The target is the putative pterin-4-alpha-carbinolamine dehydratase from Koribacter versatilis.

Target sequence (residues named without a prefix): MSKTLTDPELQTALGSLHGWAKNGIAIERKYEFKDFLEAMKFVNKVADAAEAAGHHPDIQIVYSRVTLQLTSHDSGGVTHRDIKMAGRLNEIHP

Starting antibody Fv (heavy chain H: and light chain L:, each numbered sequentially): VH: QVQLVQSGAEVKKPGASVKVSCKASGYTSTVQEINWVRQATGQGLEWMGWILIEFGLTGYAQKFQGRVTMTRNTSISTAYMELSSLRSEDTAVYYCARDREGSERYIFAYWGQGTTVTVSS VL: QSVLTQPPSVSAAPGQKVTISCSGSSSNIGRNYVSWYQQLPGTAPKLLIYDNNKRPSGIPDRFSGSKSGTSATLGITGLQTGDEADYYCGTYDSVTDEPGVFGGGTKLTVL

Co-folded model of the target and the binder:
Amino acid sequence: MSKTLTDPELQTALGSLHGWAKNGIAIERKYEFKDFLEAMKFVNKVADAAEAAGHHPDIQIVYSRVTLQLTSHDSGGVTHRDIKMAGRLNEIHP
Amino acid sequence: QVQLVQSGAEVKKPGASVKVSCKASGYTSTVQEINWVRQATGQGLEWMGWILIEFGLTGYAQKFQGRVTMTRNTSISTAYMELSSLRSEDTAVYYCARDREGSERYIFAYWGQGTTVTVSS
Amino acid sequence: QSVLTQPPSVSAAPGQKVTISCSGSSSNIGRNYVSWYQQLPGTAPKLLIYDNNKRPSGIPDRFSGSKSGTSATLGITGLQTGDEADYYCGTYDSVTDEPGVFGGGTKLTVL
Repeated sequence: MSKTLTDPELQTALGSLHGWAKNGIAIERKYEFKDFLEAMKFVNKVADAAEAAGHHPDIQIVYSRVTLQLTSHDSGGVTHRDIKMAGRLNEIHP
Repeated sequence: QVQLVQSGAEVKKPGASVKVSCKASGYTSTVQEINWVRQATGQGLEWMGWILIEFGLTGYAQKFQGRVTMTRNTSISTAYMELSSLRSEDTAVYYCARDREGSERYIFAYWGQGTTVTVSS
Repeated sequence: QSVLTQPPSVSAAPGQKVTISCSGSSSNIGRNYVSWYQQLPGTAPKLLIYDNNKRPSGIPDRFSGSKSGTSATLGITGLQTGDEADYYCGTYDSVTDEPGVFGGGTKLTVL
């Protein structure tokens, strides 16, 4: 069970994570796509990365809008694993 | 091809500190977690800690908490491990290693060449 | 000493088979994937097996891994003199949150 980040650590990490913000015990990024098919292409890339890492975001899809939330449920908050995944997701979609 | 290139050998006296560098190259991703593992002569592998280079986040083995500091210089993709209050039992080869890209399974797929640190009076 | 227990040495003749055991606990091997590393004399460790039984590209299929309960096994068939090395198992420990829990190493001699 990984340690959760302190608030200063999280704020520092978010400074390097374009589009991600704290939301309760999670970090979250919202995406807007041209249409549903482009949103689903992105979601499938997210799924591939999450399976490879063994760490999965919560994924919400509403038409062309996607919301990703990252948290470590067994730790009760954001850990370095969430930060690492958020960084990778930003490489998938800058 | 992924490469981890470490700084050269060091000779130190007890009570001193040593700082070893590890430059990473050849990655497709800039999200890099560098782990530090040491090996005393004729002994096994001992994990020391990790640093997530882009974010500066660290995690240290309990044994080294208070004596080890891991830092980085993101612009040159380099991680550093500094061990203070050196003792003769800290004489070892110090390796940096990287997990397989994107895995939380802690698979050390890439290793630096090692840096020999000798602590003697 | 080491959290994971390996025999200190094993030996066999060229062409033969050998197995190397790695014994741990429910917090490490029992719940987590096991990796194996080969360390030739004077060199850094090299990943040999990951995810209990998978080989990275370039590792011949005469190297195999398995896991049962809190134990893991590395198998090597068709032994060659170039296989003389130290072999380490490694895993994560879920209780201590330590990603580099290693065995003490096994020296393989090919006679």

All structures and all gains or losses in binding described here are computational predictions, unconfirmed by experiment.

## Candidate 1: Ring side chains in three loops

The swaps are H:Val31His, H:Glu104Trp and L:Ser94Phe. In the starting design, H:Val31 rests against Lys84, Gly87 and Arg88, H:Glu104 contacts Ala53 and forms a salt bridge with Arg81, and L:Ser94 shares a backbone hydrogen bond with Met1.

The candidate is predicted to bind far more weakly and is dropped. The tryptophan trades the salt bridge for packing against His55, Lys84 and Met85, while the phenylalanine lies against Met1. The histidine meets Gly87 and Glu91 but loses Lys84 and Arg88. It may fit valine's spot poorly, though any of these larger side chains could contribute.

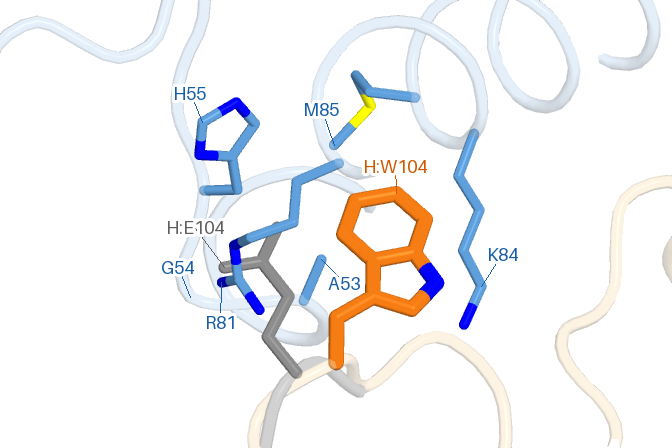
H:Glu104Trp, with the old side chain in gray, the new one in orange and target residues, including Ala53, Arg81 and Met85, in blue. Each close-up shows one of several predicted models, with close polar atoms joined by dashes; only those that persist from model to model count as bonds in the text.

## Candidate 2: Around the edges

H:Ile107Tyr, L:Val95Ser and L:Pro99Leu replace residues that have no lasting contact with the target.

Predicted binding is essentially unchanged, so the starting design stays. H:Tyr107 and L:Ser95 remain out of contact and L:Leu99 only grazes His80, which probably explains the lack of effect.

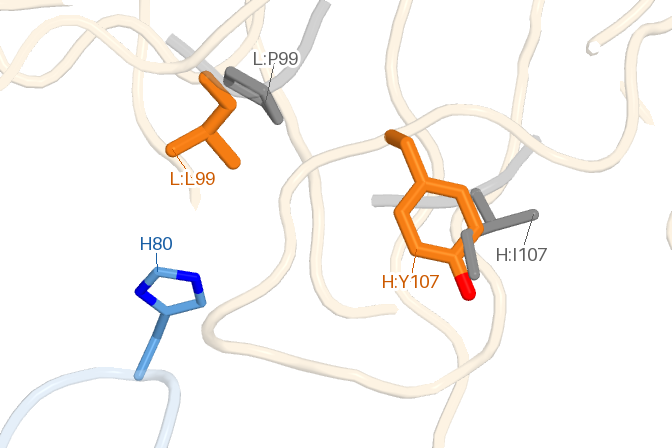
L:Pro99Leu and H:Ile107Tyr, shown with His80.

## Candidate 3: Leucine, proline and serine

This candidate combines H:Glu104Leu, L:Ser94Pro and L:Val95Ser. The original glutamate pairs with Arg81, the serine's backbone bonds to Met1, and the valine stays clear of the target.

It probably underperforms in silico and is set aside. The leucine loses the salt bridge but lies against Ala53, His55, Lys84 and Met85. The light-chain backbone bonds shift, with L:Pro94 now meeting Ser2 and L:Ser95 meeting Met1. Proline's rigid backbone may force that rearrangement, at a cost the leucine does not repay.

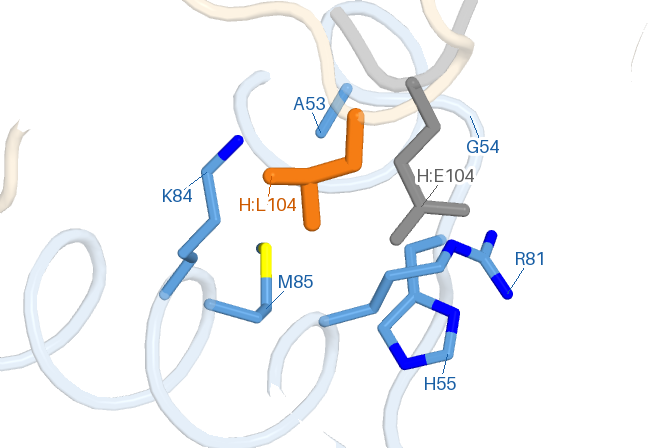
H:Glu104Leu beside Ala53, His55, Arg81, Lys84 and Met85.

## Candidate 4: A pair of tyrosines

H:Tyr106Gln replaces a ring that brushes His80 and Arg81, and L:Tyr92Val replaces one that brushes Met1 and Arg81.

The computed result is a tie, and neither swap is kept. H:Gln106 hydrogen-bonds to Arg81, L:Val92 falls out of contact, and H:Arg105 loses its bond to the Ala52 backbone. These small changes may simply cancel.

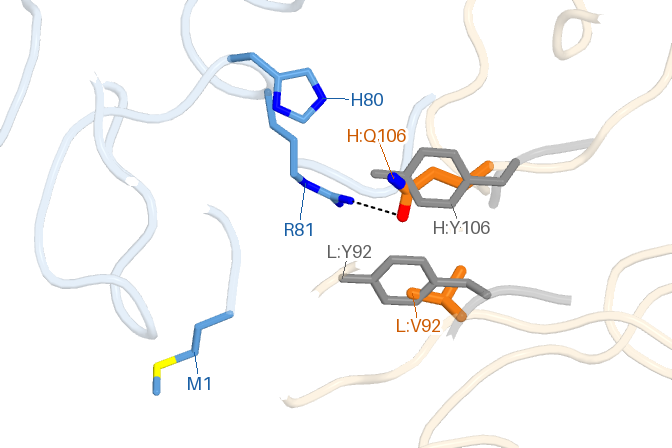
H:Tyr106Gln and L:Tyr92Val with Met1, His80 and Arg81.

## Candidate 5: Histidines and a methionine

Here the swaps are H:Glu54His, H:Leu57His and H:Ser103Met. H:Leu57 nestles among Leu5, Glu9, His80 and Ile83. H:Glu54 only skims Ser16, and H:Ser103 sits loosely by Ala52, Ala53, Lys84 and Arg88.

This candidate underperforms the starting design by a wide margin in silico. Its position on the target cannot be modelled reliably, so there are no new contacts to read. A polar ring in leucine's largely hydrophobic site is one plausible cause, and crowding by the methionine is another.

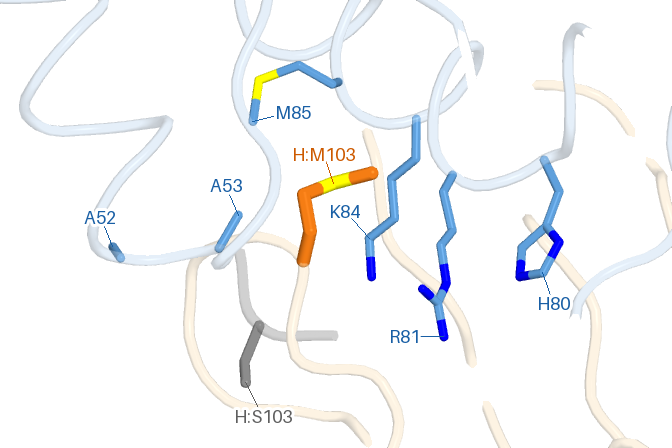
H:Ser103Met, shown with Ala52, Ala53, Arg81 and Lys84.

## Candidate 6: Phenylalanine in CDR-H3

H:Glu104Phe removes the salt-bridge partner of Arg81, and L:Val95Ser changes a residue that makes no stable contact.

The pair is predicted to bind more tightly, making this the best design so far. H:Phe104 keeps the backbone hydrogen bond to Ala53 and settles against Ala53, Lys84 and Met85. Alanine, methionine and the carbon stem of lysine offer a nonpolar surface that seems to suit a phenyl ring. L:Ser95 still makes no contact and accompanied no gain earlier, so the phenylalanine is the likelier cause, although it is not tested alone. Tryptophan and leucine reached the same patch without a net benefit, perhaps because of their shapes or their companion swaps.

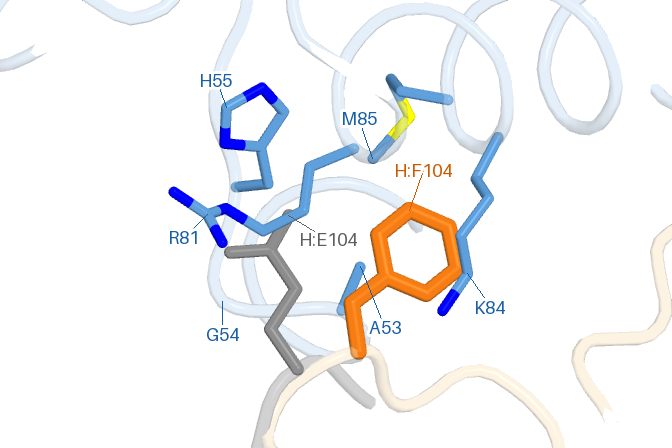
H:Glu104Phe beside Ala53, Arg81, Lys84 and Met85.

## Candidate 7: CDR-H2 with a CDR-H3 glutamine

Next come H:Leu52Phe, H:Glu54Asn and H:Ile107Gln. The leucine leans on Ile83 and Lys84, the glutamate grazes Ser16, and the isoleucine is out of contact.

Binding is predicted to be slightly weaker, so candidate 6 stands. H:Phe52 contacts His80 and Lys84, and H:Asn54 remains at the fringe of Ser16. In the neighboring loop, H:Thr30 loses its hydrogen bonds to Glu91, which may account for the dip.

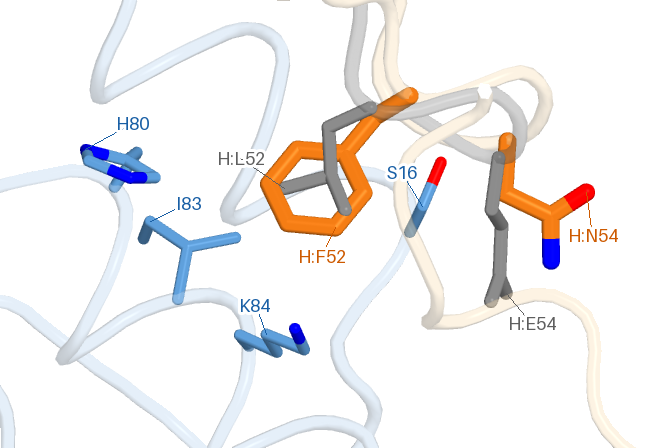
H:Leu52Phe and H:Glu54Asn with Ser16, His80, Ile83 and Lys84.

## Candidate 8: Along the target helix

The swaps are H:Thr30Arg, H:Glu33Ser and H:Trp50Tyr. H:Thr30 bonds to Glu91 through both backbone and side chain, H:Glu33 bonds to His80 and forms a salt bridge with Lys84, and H:Trp50 rests against His80.

In silico, the candidate slightly underperforms the best design so far. The arginine keeps only the backbone bond to Glu91, and the serine offers Lys84 a hydrogen bond in place of the salt bridge. The tyrosine both touches and hydrogen-bonds to His80, perhaps offsetting part of those losses.

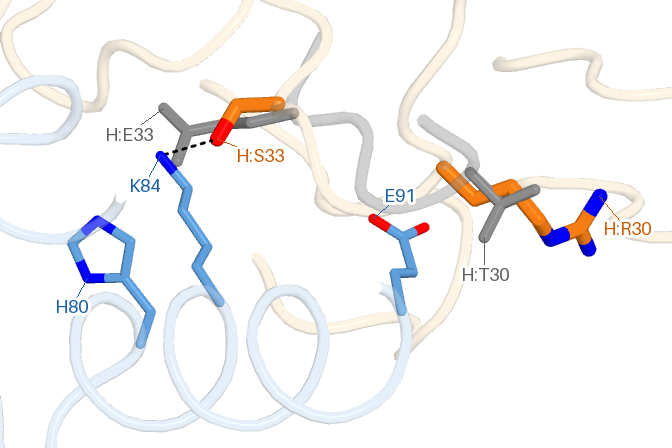
H:Glu33Ser and H:Thr30Arg with His80, Lys84 and Glu91.

## Candidate 9: CDR-H2 with a CDR-L3 phenylalanine

H:Leu52Phe and H:Glu54Asn return, this time with L:Pro99Phe. The leucine contacts Ile83 and Lys84, the glutamate skims Ser16, and the proline has no lasting contact.

This combination is predicted to bind slightly more tightly, and all three swaps carry forward. H:Phe52 again meets His80 and Lys84, and L:Phe99 now reaches His80 too. Candidate 7 had the same CDR-H2 pair, so the difference lies in adding L:Phe99 or retaining H:Ile107. The new contact between the phenyl ring and His80 is the more natural explanation.

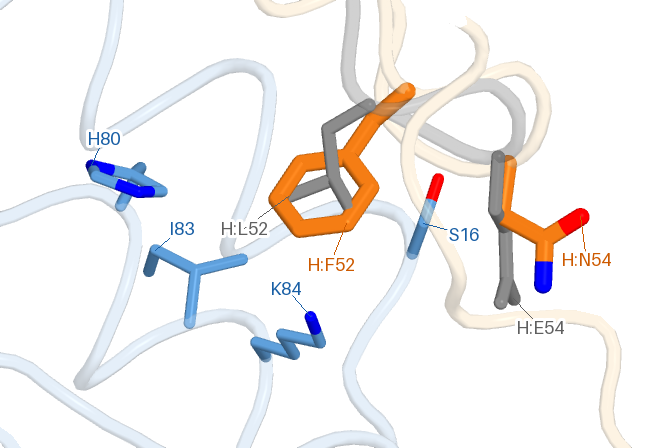
H:Leu52Phe and H:Glu54Asn near Ser16, His80, Ile83 and Lys84.

## Candidate 10: Heavy-chain phenylalanines

This candidate carries H:Phe52Trp, H:Phe55Leu and H:Phe104Glu. H:Phe52 touches His80 and Lys84, while H:Phe55 covers Ser16, Leu17 and Ile83. H:Phe104 now sits among Ala53, His55, Arg81, Lys84, Met85 and Arg88.

Predicted binding is far weaker, and no trustworthy model of the complex emerges. Removing rings from two separate patches probably costs too much packing, though the bulkier tryptophan could also interfere. Candidate 9 remains the best design so far.

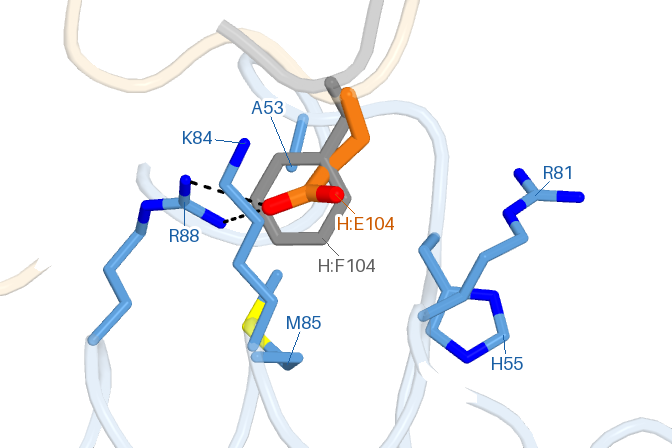
H:Phe104Glu with Ala53, His55, Arg81, Lys84, Met85 and Arg88.

## Candidate 11: Asparagine and aspartate in CDR-H1

The swaps are H:Ser29Asn, H:Val31Asp and L:Tyr92Met. The serine hydrogen-bonds to Arg88 and Glu91, the valine lies over Gly87 and Arg88, and the tyrosine brushes Met1 and Ser2.

The candidate underperforms heavily in silico and is discarded. H:Asn29 touches Glu91 without serine's hydrogen bonds, and L:Met92 is out of contact. H:Asp31 brings its negative charge close to Glu91, and H:Thr30 loses its backbone bond there. Charge repulsion and lost hydrogen bonds probably both matter.

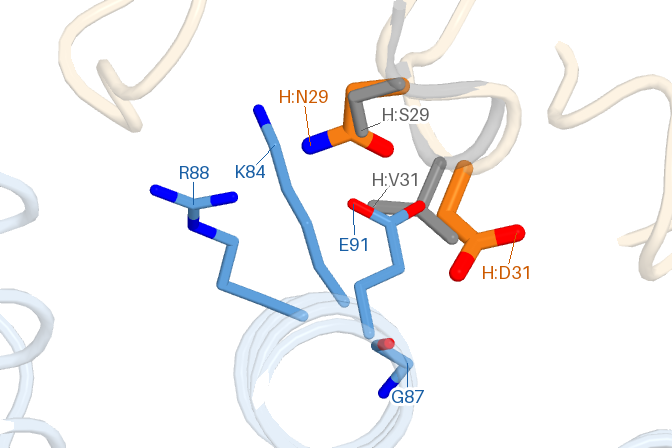
H:Val31Asp and H:Ser29Asn with Lys84, Gly87, Arg88 and Glu91.

## Candidate 12: Alanine, leucine and histidine

H:Phe104Ala removes the ring from the patch around Ala53 and Met85. L:Ser94Leu changes the backbone partner of Met1, and L:Phe99His changes a ring resting against His80.

Together they are predicted to bind much more weakly, and none is kept. The alanine still touches Ala53, His55 and Arg81 but no longer reaches Lys84, Met85 or Arg88. L:Leu94 contacts Met1 without the backbone bond, and L:His99 stays against His80. The space vacated by H:Phe104 is the likeliest liability.

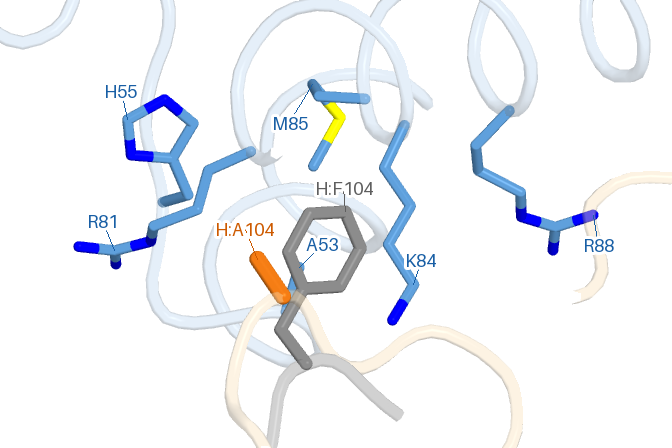
H:Phe104Ala with Ala53, His55, Arg81, Lys84, Met85 and Arg88.

## Candidate 13: Amides and a lysine

This set is H:Gln32Asn, H:Ile107Gln and L:Ser94Lys. H:Gln32 grazes Lys84, H:Ile107 stays off the target, and L:Ser94 bonds to Met1 through its backbone.

It outperforms candidate 9 in silico and becomes the best design so far. The swapped residues make much the same contacts as before, so those do not explain the gain. Elsewhere, L:Asp97 gains hydrogen bonds to Ser2 and His80 while losing one to Lys3, and H:Phe55 regains Ala13. The benefit may come indirectly, from how the loops settle.

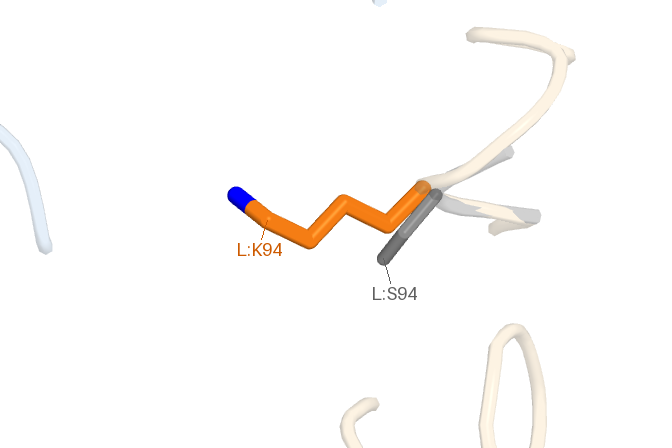
L:Ser94Lys, with the earlier binder overlaid on the new pose and no target residue near enough to draw.

## Candidate 14: Smaller side chains in CDR-H2

The swaps are H:Phe55Asn and H:Leu57Val. The phenylalanine covers Ala13, Ser16, Leu17 and Ile83, and the leucine fills the adjoining space by Leu5, Glu9, His80 and Ile83.

The candidate is predicted to bind far more weakly and is rejected. Its placement is too uncertain to assign contacts. A polar amide and a shorter valine would presumably leave this largely hydrophobic surface poorly covered.

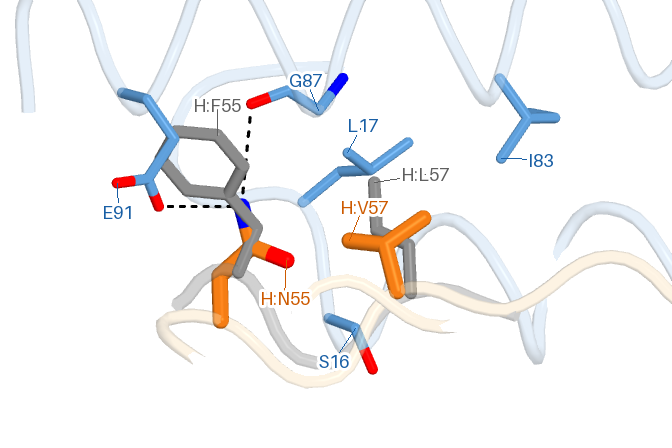
H:Phe55Asn and H:Leu57Val with Ser16, Leu17, Ile83, Gly87 and Glu91, the earlier binder overlaid on the new pose.

## Candidate 15: Longer side chains by Lys84 and Glu91

H:Thr30Lys and H:Ser103Gln change residues whose backbones bond to Glu91 and Lys84, respectively. H:Glu33Tyr replaces the salt-bridge partner of Lys84.

Computed binding holds about level, so candidate 13 stays. Both backbone bonds survive, as they need no particular side chain. H:Tyr33 lies against His80 and Lys84 and hydrogen-bonds to His80, which may compensate for the missing charge pair.

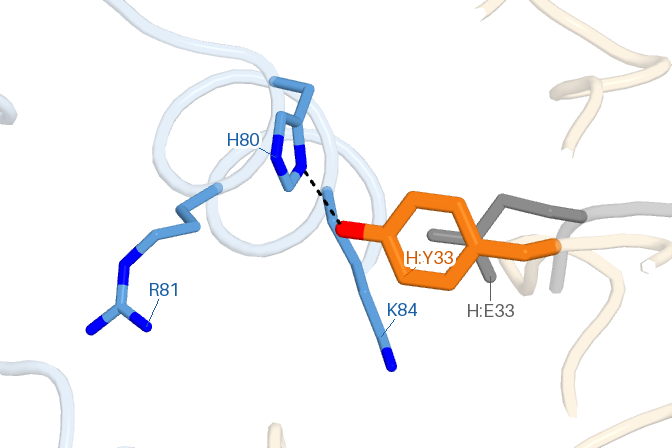
H:Glu33Tyr with His80, Arg81 and Lys84.

## Candidate 16: Glutamines and a methionine

Here H:Thr28Gln joins H:Val31Gln and H:Leu57Met. The threonine skims Glu91, the valine covers Gly87 and Arg88, and the leucine contacts Leu5, Glu9, His80 and Ile83.

In silico, this greatly underperforms the best design so far. H:Gln28 loses touch with the target, H:Gln31 shifts to Lys84, and H:Met57 retains only Leu5 and His80. H:Ser29 and H:Thr30 also lose their bonds to Glu91. Because glycine has no side chain, Gly87 allows a close approach that may suit compact valine better than glutamine. Reduced packing by the methionine could add to the cost.

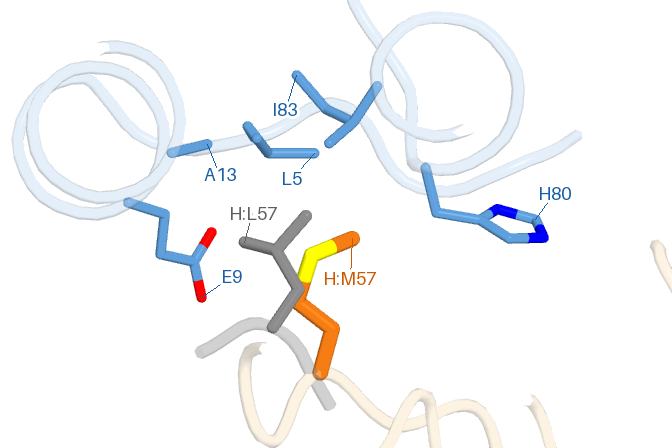
H:Leu57Met with Leu5, Glu9, Ala13, His80 and Ile83.

## Candidate 17: Methionine and leucine

H:Thr28Met alters a glancing contact with Glu91, while H:Phe55Leu replaces the ring over Ala13, Ser16, Leu17 and Ile83.

Much weaker binding is predicted, and both swaps are dropped. The methionine is out of contact, and the leucine only brushes Thr12, Ala13, Ser16 and Ile83. Nearby, H:Leu57 loses Leu5. Together with candidates 10 and 14, this suggests that the patch needs phenylalanine's size and flat shape as well as its hydrophobicity.

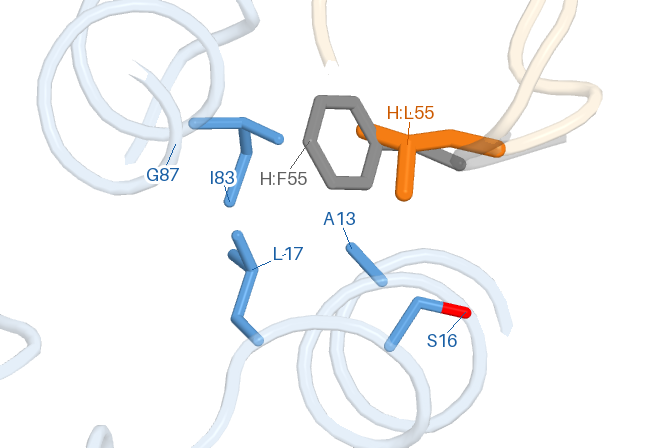
H:Phe55Leu with Ala13, Ser16, Leu17, Ile83 and Gly87.

## Candidate 18: Aspartate and glutamine

H:Ser29Asp replaces a hydrogen-bond partner of Glu91, and L:Phe99Gln replaces a ring that leans on His80.

The candidate is predicted to bind far more weakly and is not adopted. H:Asp29 puts a negative charge beside Glu91, probably turning an attraction into a repulsion. L:Gln99 hydrogen-bonds to His80 but gives up the ring's packing, which may also hurt.

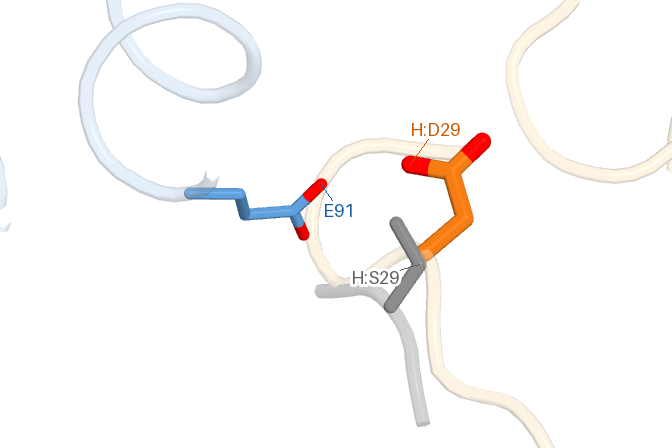
H:Ser29Asp beside Glu91.

## The resulting design

Candidate 13 is the best overall and is predicted to bind far more tightly than the starting antibody. It carries H:Glu104Phe and L:Val95Ser from candidate 6; H:Leu52Phe, H:Glu54Asn and L:Pro99Phe from candidate 9; and its own H:Gln32Asn, H:Ile107Gln and L:Ser94Lys.

Final sequence: VH: QVQLVQSGAEVKKPGASVKVSCKASGYTSTVNEINWVRQATGQGLEWMGWIFINFGLTGYAQKFQGRVTMTRNTSISTAYMELSSLRSEDTAVYYCARDREGSFRYQFAYWGQGTTVTVSS VL: QSVLTQPPSVSAAPGQKVTISCSGSSSNIGRNYVSWYQQLPGTAPKLLIYDNNKRPSGIPDRFSGSKSGTSATLGITGLQTGDEADYYCGTYDKSTDEFGVFGGGTKLTVL

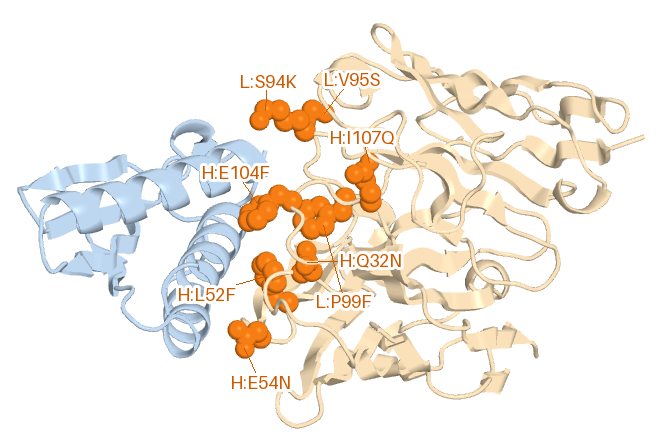
The final complex, with the target in pale blue, the binder in pale orange and the side chains that differ from the start as orange spheres.

## What this target wants

The predictions favor well-fitted nonpolar side chains on the target's helices, although every swap came with others, so individual roles remain inferences. They favor H:Phe104 against Ala53, Lys84, Met85 and Arg88, H:Phe55 over Ala13, Leu17 and Ile83, H:Leu57 beside Leu5 and Ile83, and compact H:Val31 over Gly87. Aromatic rings also appear to suit His80, which meets H:Trp50 and L:Phe99.

Polar contacts complete the modelled interface. Glu91 takes hydrogen bonds from the small, neutral H:Ser29 and the backbone of H:Thr30. Lys84 pairs with H:Glu33, though tyrosine seems tolerated there. The backbones of L:Lys94 and L:Ser95 hold Met1, while L:Asp97 bonds to Ser2 and His80.

The predictions argue against shrinking H:Phe55 or H:Phe104, replacing H:Leu57, putting larger or polar residues in place of H:Val31, and bringing an acidic side chain close to Glu91.